Student: The target is tRNA (cytidine(56)-2'-O)-methyltransferase from Haloarcula marismortui: MKDSPQVTVLRLGHRPGRDERMTTHVGLTARALGADKVVLANAARNQADTVIDITDRFGGPFDVASTEEPKRLIRDFEGRVVHLTMYGEPVQEVEADVREANTAEPLLVVVGAEKVPFEVYEHADWNVGVTNQPHSEVASLAVFLDRLFEGRELDREWENPDRVVVPQETGKRVVDPDEE

The starting nanobody, numbered sequentially along its chain, is: DVQLVESGGGLVQAGGSLRLSCAASGFTGSIIKEYWGRQAPGKGREWVSGINVARGSPAYASSVKGRFTISRDNAKNTLYLQMNNLKPEDTALYYCAKRYIGYDSSGNIQLGSYWGQGTQVTVSS

Here is the predicted structure of the unmutated complex.
């Protein structure tokens, strides 16, 4: 979010043929709900390109990167690390502490992978559960980001869009702001 | 039988210092985080300071940053909180906690916490 230290989302892993929709949705959710950057596995190049294309068409700023060494990124991150996992502390019990830390330091939000190494749990400053029930990593990310930003991300204005969705009670309206 | 025992609390004048200790015994699992919390009478729990074991990076609540220092002595298995420039609003029951990671009997990840009973800190004006 503007006026705050950077919030980066990292998705662990990517299985071709299995994770394609999930990886894309993580990237789009991170963009739409106030994160500044997403880091995806190198194998997810097509999904990264989709998020880049959406950013170009609907506006930014939003950065997309990839890595072959996500554990090193976590270990070496200069800021605070949150790992979203159903085994973690309830989000409502720790969100104030995370929010306070993010006023002064960058945040890395780690999601994904069906089998997470102990090293990821050990290096996280918080392991946070959005409920302690199984559900999707996209849902966990969405709820976490909305609580982190306290709804401010829902009013975000986008830079340099080619397409603007105009809210409607009925139907749909999409405009090119350069043609108006 | 995991035990966390805090000590070092007491009565101190504003501007004074105290050093809290948390001695630990009976741990056999992987500890991932150690921290201090506090609870003032009639108020909820407040996180004060913590340290991530793997990264070694301390963190502090904004209300204590610059005044409190968290540290560990691995040889004694003891967590410390050095509290300087104490204020009346620091009056609380201070407790230590440790978070652990392991596997349950079904092979699933288990994250949990152990808590001490606390030591009282009272700061008079």

Every structure and binding outcome here is computed, not measured.

The first variant combines Arg99→Lys and Asn108→Leu in CDR3. Arg99 forms a salt bridge with target Glu89, while Asn108 only grazes target Tyr87. Does the pair favour binding?

Tutor: It is predicted to disfavour binding, and gives no reliable pose. The shorter lysine may reach Glu89 less well, but either swap could be responsible.

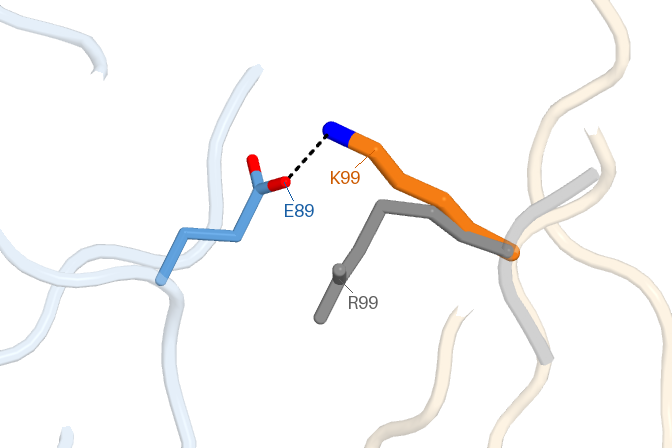
Arg99→Lys beside target Glu89, with the old side chain gray, the new one orange and the target blue. Dashes in these pictures mark polar contacts in a single prediction; the text follows the consensus of the predictions, so the two can differ.

Student: Ile32 in CDR1 rests against target Glu122. What is expected of Ile32→His?

Tutor: Binding is likely impaired relative to the start. The histidine cannot be placed with confidence, so the cause is unclear.

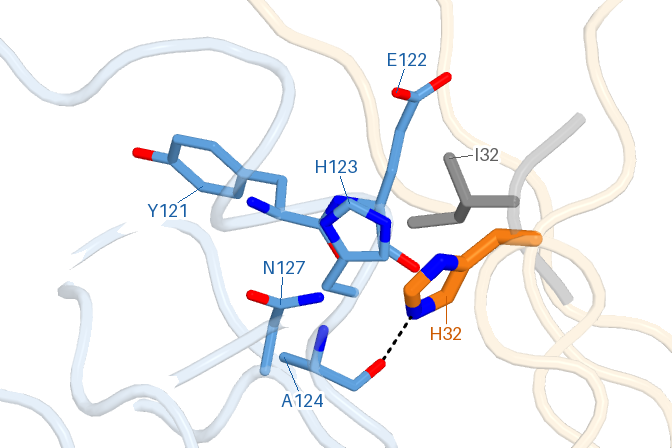
Ile32→His with target Tyr121, Glu122, His123, Ala124 and Asn127.

Student: In CDR2, Ala54 touches target Glu122 and His123. Its neighbour Arg55 lies against the target's His123, pairs with Asp125, and hydrogen-bonds to the backbone of Phe77, Gly79 and His123, though close to the like-charged Arg80. Would Ala54→His with Arg55→Ala strengthen the predicted grip?

Tutor: No, the modelled grip weakens, and the pose is uncertain. Losing arginine's polar network is a plausible cause, though the histidine may contribute.

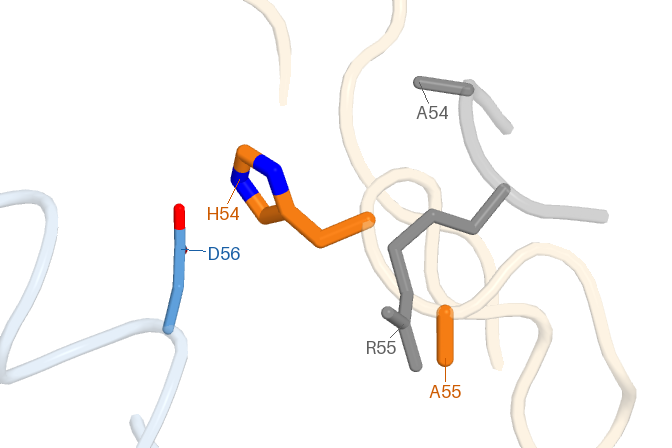
Arg55→Ala and Ala54→His near target Asp56, with the old binder laid onto the new pose.

Student: Is Arg55→Gly alone, removing the side chain that pairs with target Asp125, predicted to bind more tightly?

Tutor: No; computed binding is weaker, with no dependable pose. Glycine cannot supply arginine's charge or side-chain hydrogen bonds, and may also loosen the loop.

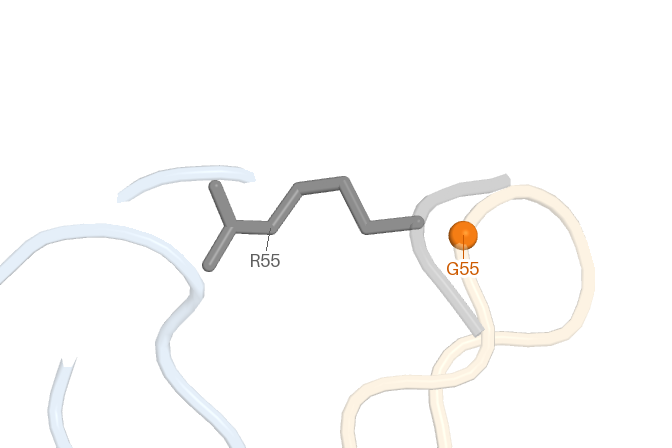
Arg55→Gly, with the old binder overlaid on the new pose and no target residue close enough to draw.

Student: Leu111 in CDR3 sits against target Tyr87, Tyr121 and Asn127. Would Leu111→Met make the binder better?

Tutor: Probably not; the prediction looks worse. The new contacts are unresolved, but branched leucine may fit those rings better than flexible methionine.

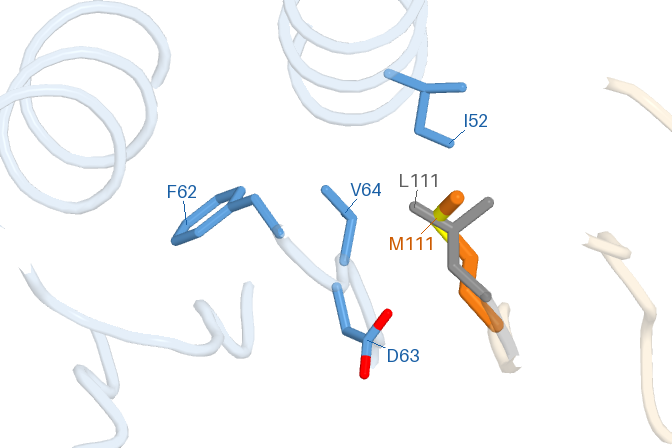
Leu111→Met near target Ile52, Phe62, Asp63 and Val64, with the old binder superimposed on the new pose.

Student: How does Ile32→Asn with Arg55→Phe affect binding, given the old contacts with target Glu122 and Asp125 respectively?

Tutor: The prediction is unfavourable and the placement doubtful. Phenylalanine offers bulk but no salt bridge, which may matter, although the two swaps cannot be separated here.

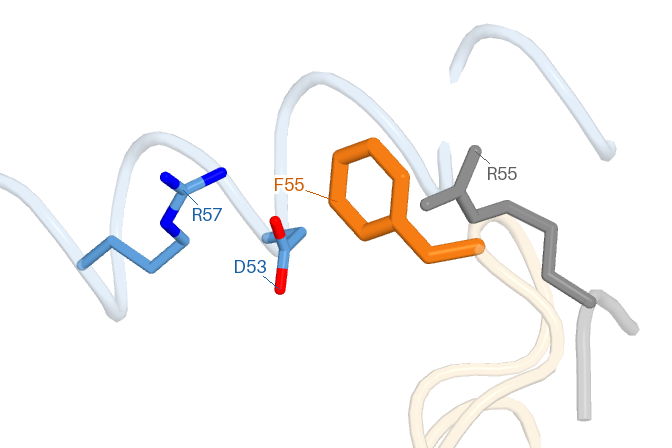
Arg55→Phe near target Asp53 and Arg57, with the old binder laid onto the new pose.

Student: In CDR3, Ile101 touches target Phe118 and Tyr121, and Tyr103 meets that same phenylalanine. What is expected of Ile101→Val with Tyr103→Leu?

Tutor: Binding is likely comparable, so the start remains the working design. No trustworthy pose emerges, but both replacements are hydrophobic, which may suit this aromatic patch.

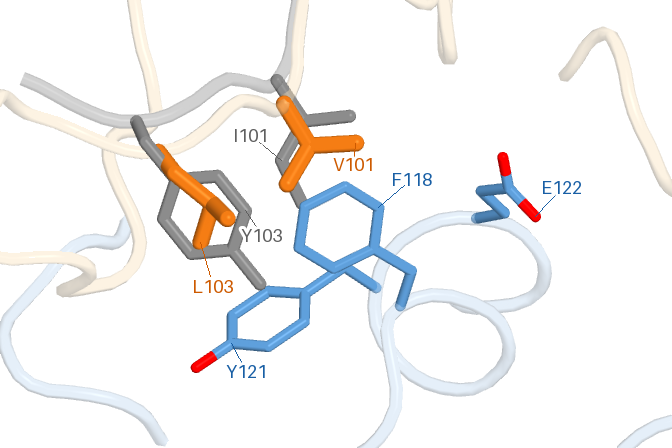
Ile101→Val and Tyr103→Leu with target Phe118, Tyr121 and Glu122.

Student: Binder Ala54 and Arg55 both lean on target His123. Would Ala54→Tyr with Arg55→Asn strengthen the modelled grip?

Tutor: No, it is predicted to weaken, with no settled pose. Asparagine can hydrogen-bond but is short and neutral, so it may be a poor substitute. The tyrosine could also hurt.

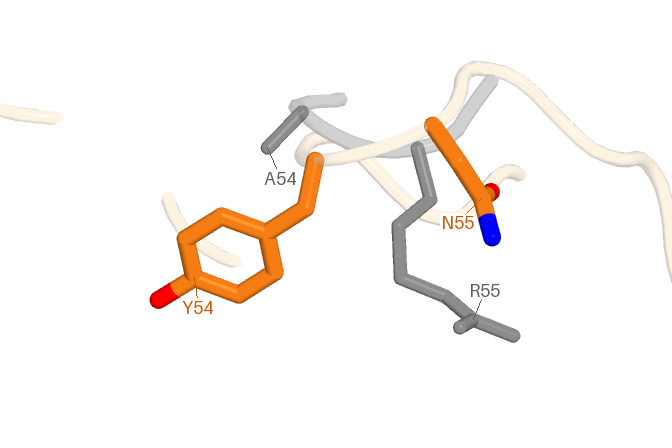
Arg55→Asn and Ala54→Tyr, with the old binder overlaid on the new pose and no target residue within drawing range.

Student: Does Arg55→Ile, replacing the partner of target Asp125, give tighter predicted binding?

Tutor: No; it is computed to be weaker. The geometry is uncertain, but this and the glycine result suggest that the site needs arginine's long, charged side chain.

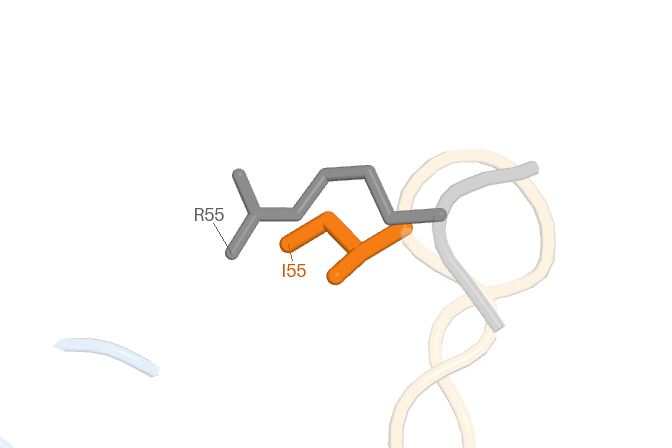
Arg55→Ile, with the old binder superimposed on the new pose and no target residue near enough to show.

Student: Would Ala54→Tyr alone help, where the alanine meets target Glu122 and His123?

Tutor: Probably not; it looks worse in the prediction even with binder Arg55 intact. The ring may crowd the target helix, though there is no firm pose to confirm that.

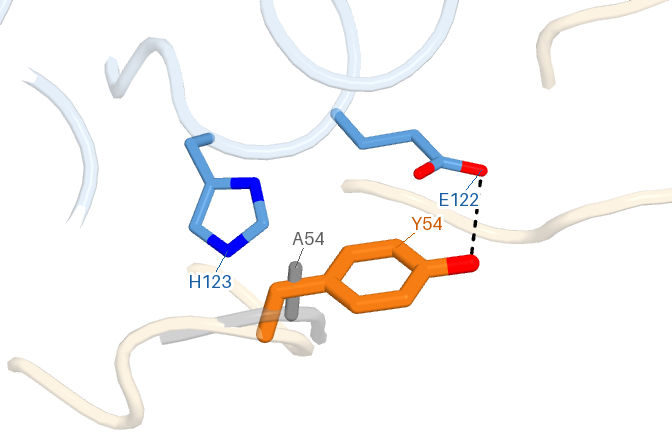
Ala54→Tyr with target Glu122 and His123.

Student: Does Ala54→Leu, against those same two target residues, favour or disfavour binding?

Tutor: It is predicted to do neither. Its contacts are uncertain, but the position apparently tolerates some extra bulk, with leucine easier to accommodate than tyrosine.

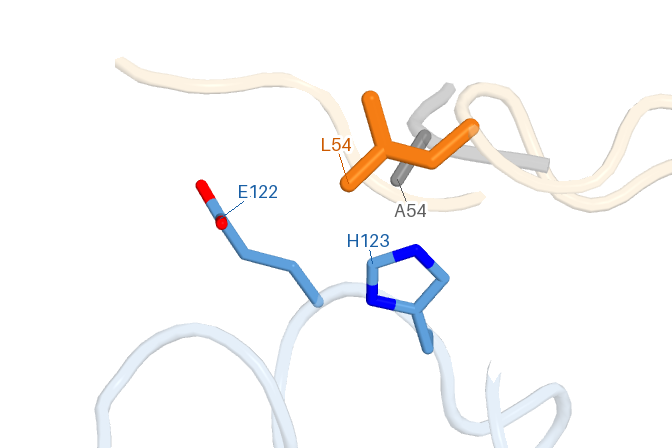
Ala54→Leu with target Glu122 and His123.

Student: Ser57 in CDR2 only brushes target Arg80 and Asp125. What is the outlook for Ser57→Leu?

Tutor: Expected binding is comparable, so serine stays. Leu57 hydrogen-bonds to target Arg80 through its backbone, which needs no particular side chain. Elsewhere, binder Trp47 and Ala61 gain contact with target Glu100, while binder Ala54 loses target Glu122.

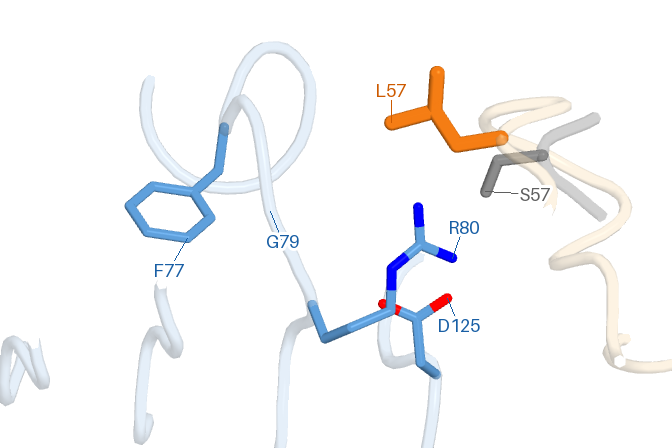
Ser57→Leu with target Phe77, Gly79, Arg80 and Asp125.

Student: Lys33 in CDR1 hydrogen-bonds to the backbone of target Asp125. Would Lys33→Arg strengthen the predicted grip?

Tutor: Yes, modelled binding strengthens, and this becomes the working design. Arg33 keeps that bond, lies against target Asp125 and Trp126, and forms a salt bridge with target Glu89. Framework Trp47 also gains target Ala101 and Trp126. Arginine's broad, flat tip may help these contacts form in this setting.

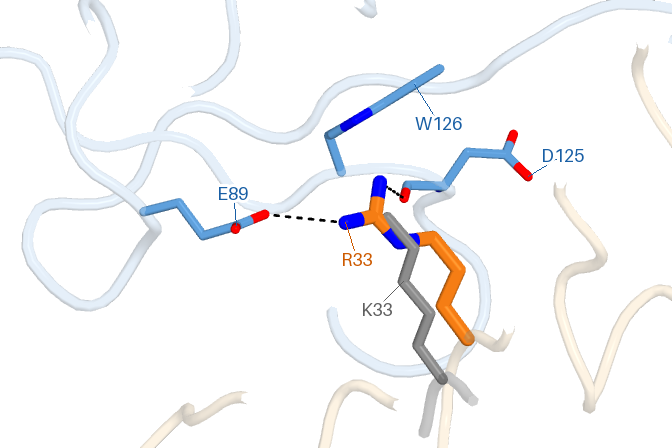
Lys33→Arg with target Glu89, Asp125 and Trp126.

Student: Binder Ile32 touches target Glu122, and binder Tyr103 touches target Phe118. Is Ile32→Tyr with Tyr103→Met expected to bind more tightly?

Tutor: Yes, predicted binding is tighter, and both swaps join the working design. Each new residue keeps the old partner, while binder Leu111 trades target Asn127 for Gly88. Tyrosine may cover more of the helix end, but this variant cannot apportion the credit.

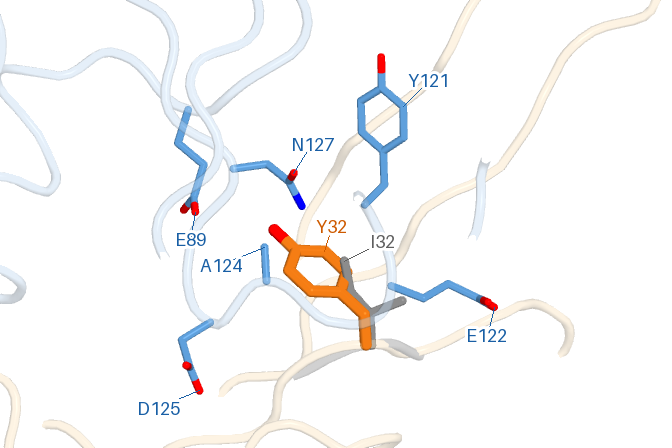
Ile32→Tyr with target residues including Tyr121, Glu122 and Asn127.

Student: Binder Arg33 now contacts target Glu89, Asp125 and Trp126. Would Arg33→Lys make the binder better?

Tutor: Probably not; the prediction looks unchanged, so arginine stays. Lysine now makes the same salt bridge, backbone bond and tryptophan contact. Arginine's earlier advantage therefore seems to depend on the surrounding sequence.

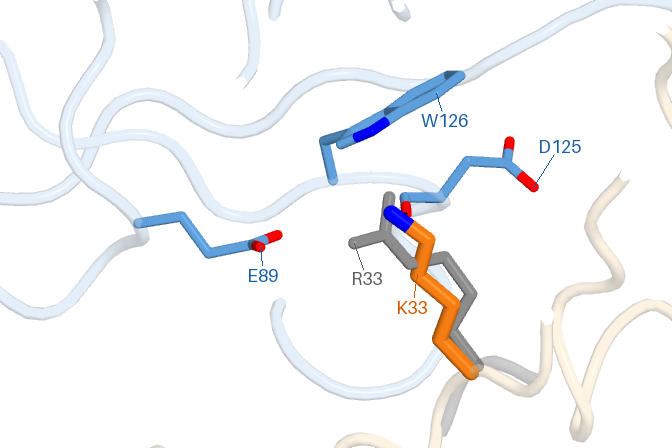
Arg33→Lys with target Glu89, Asp125 and Trp126.

Student: Binder Ile101 rests on target Phe118 and Tyr121. Does Ile101→Val by itself favour binding?

Tutor: It is predicted to, and valine enters the working design. It keeps both aromatic contacts, while binder Ser30 gains a hydrogen bond to target Glu122 and binder Tyr32 reaches target Asn127. The smaller side chain may let CDR1 settle closer. Its earlier neutral showing came with different residues at binder positions 32, 33 and 103, so context probably matters.

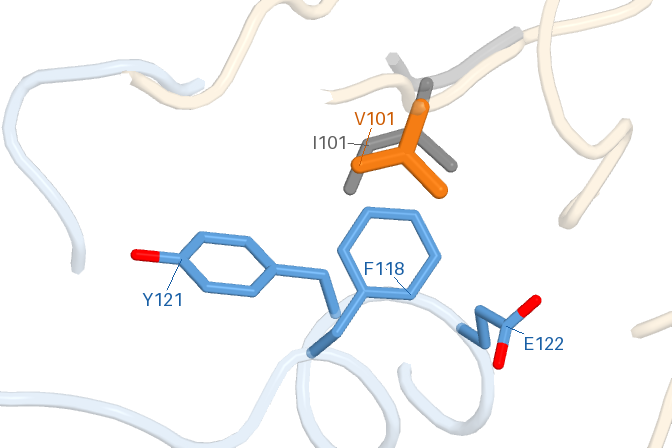
Ile101→Val with target Phe118, Tyr121 and Glu122.

Student: Binder Tyr32 lies against target Glu122 and Asn127, and binder Arg99 pairs with target Glu89. What is expected of Tyr32→Thr with Arg99→Ile?

Tutor: Binding is likely impaired relative to the working design. Thr32 keeps only Glu122, Ile99 makes no lasting contact, and binder Ser30 loses its hydrogen bond. The missing ring, the missing salt bridge or both could explain it.

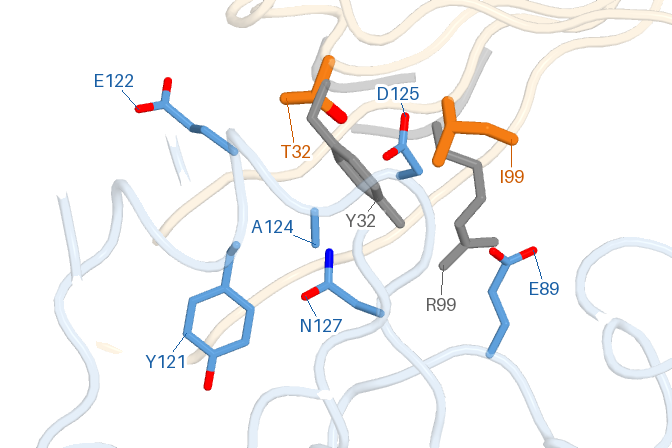
Tyr32→Thr and Arg99→Ile with target residues including Glu89, Glu122 and Asn127.

Student: Would Tyr32→Ile alone, replacing the ring beside target Glu122 and Asn127, strengthen the modelled grip?

Tutor: No, predicted binding is far weaker. Ile32 touches Glu122 but misses Asn127. Binder Ser30 loses its hydrogen bond, and framework Trp47 loses target Glu100 and Ala101. This isolates the tyrosine's importance, and its reach may help seat the whole nanobody.

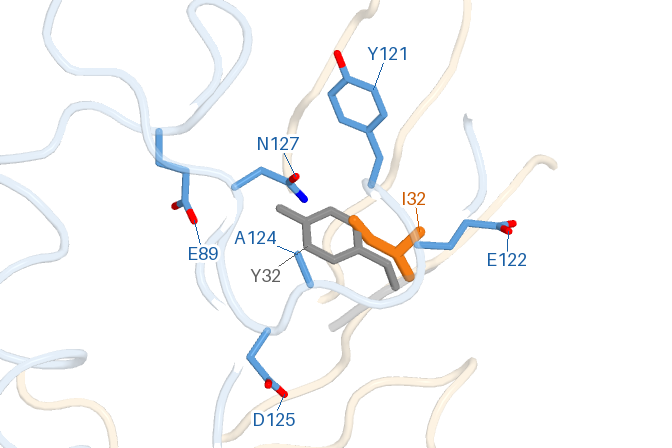
Tyr32→Ile with target residues including Tyr121, Glu122 and Asn127.

Student: Binder Met103 touches target Phe118. Would Met103→Val be an improvement?

Tutor: Probably not; computed binding looks unchanged, so methionine stays. Valine still meets Phe118, suggesting that a smaller hydrophobic side chain is enough.

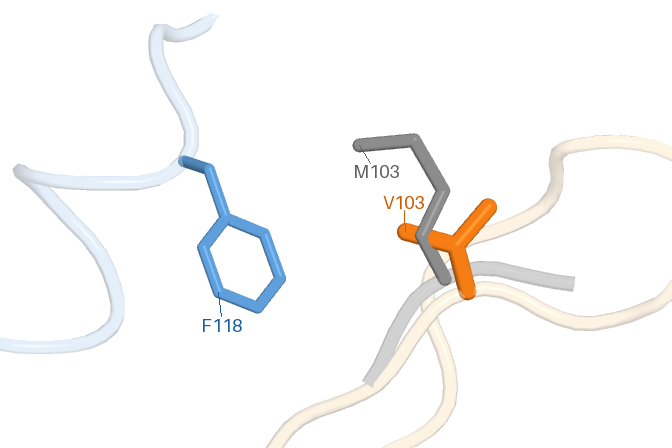
Met103→Val with target Phe118.

Student: Which design comes out best overall?

Tutor: The one carrying Ile32→Tyr, Lys33→Arg, Ile101→Val and Tyr103→Met, which has a confidently modelled interface and is predicted to bind far better than the start: DVQLVESGGGLVQAGGSLRLSCAASGFTGSIYREYWGRQAPGKGREWVSGINVARGSPAYASSVKGRFTISRDNAKNTLYLQMNNLKPEDTALYYCAKRYVGMDSSGNIQLGSYWGQGTQVTVSS

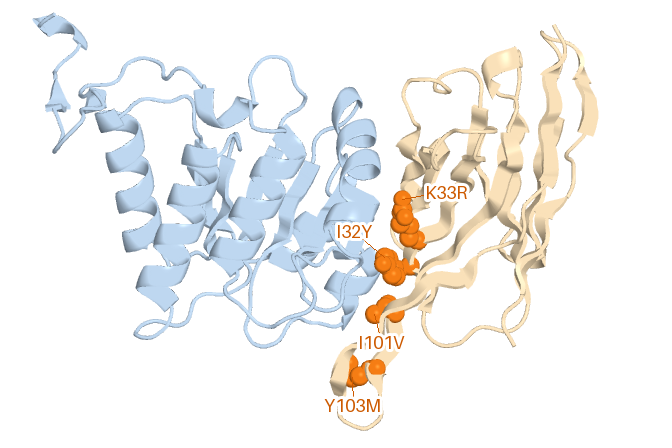
The whole final complex, with the target pale blue, the binder pale orange and side chains that differ from the start as orange spheres.

Student: What does this target want from a binder?

Tutor: The predictions favour tyrosine at binder position 32, against target Glu122 and Asn127. They also favour long, positive side chains: Arg55 for target Asp125 and the nearby loop backbone, arginine or lysine at 33 for the Asp125 backbone and Trp126, and probably Arg99 for target Glu89, though it is never swapped alone.

In CDR3 they favour hydrophobic residues against the target's Tyr87, Phe118 and Tyr121: valine at 101, methionine or valine at 103, and leucine at 111. Binder Ile109 shares that patch, and framework Trp47 and Ser62 meet the target helix around Glu100, but none of these three is varied.

The swaps to avoid, by these predictions, are those that remove Arg55 or Tyr32, put tyrosine at 54, or put methionine at 111.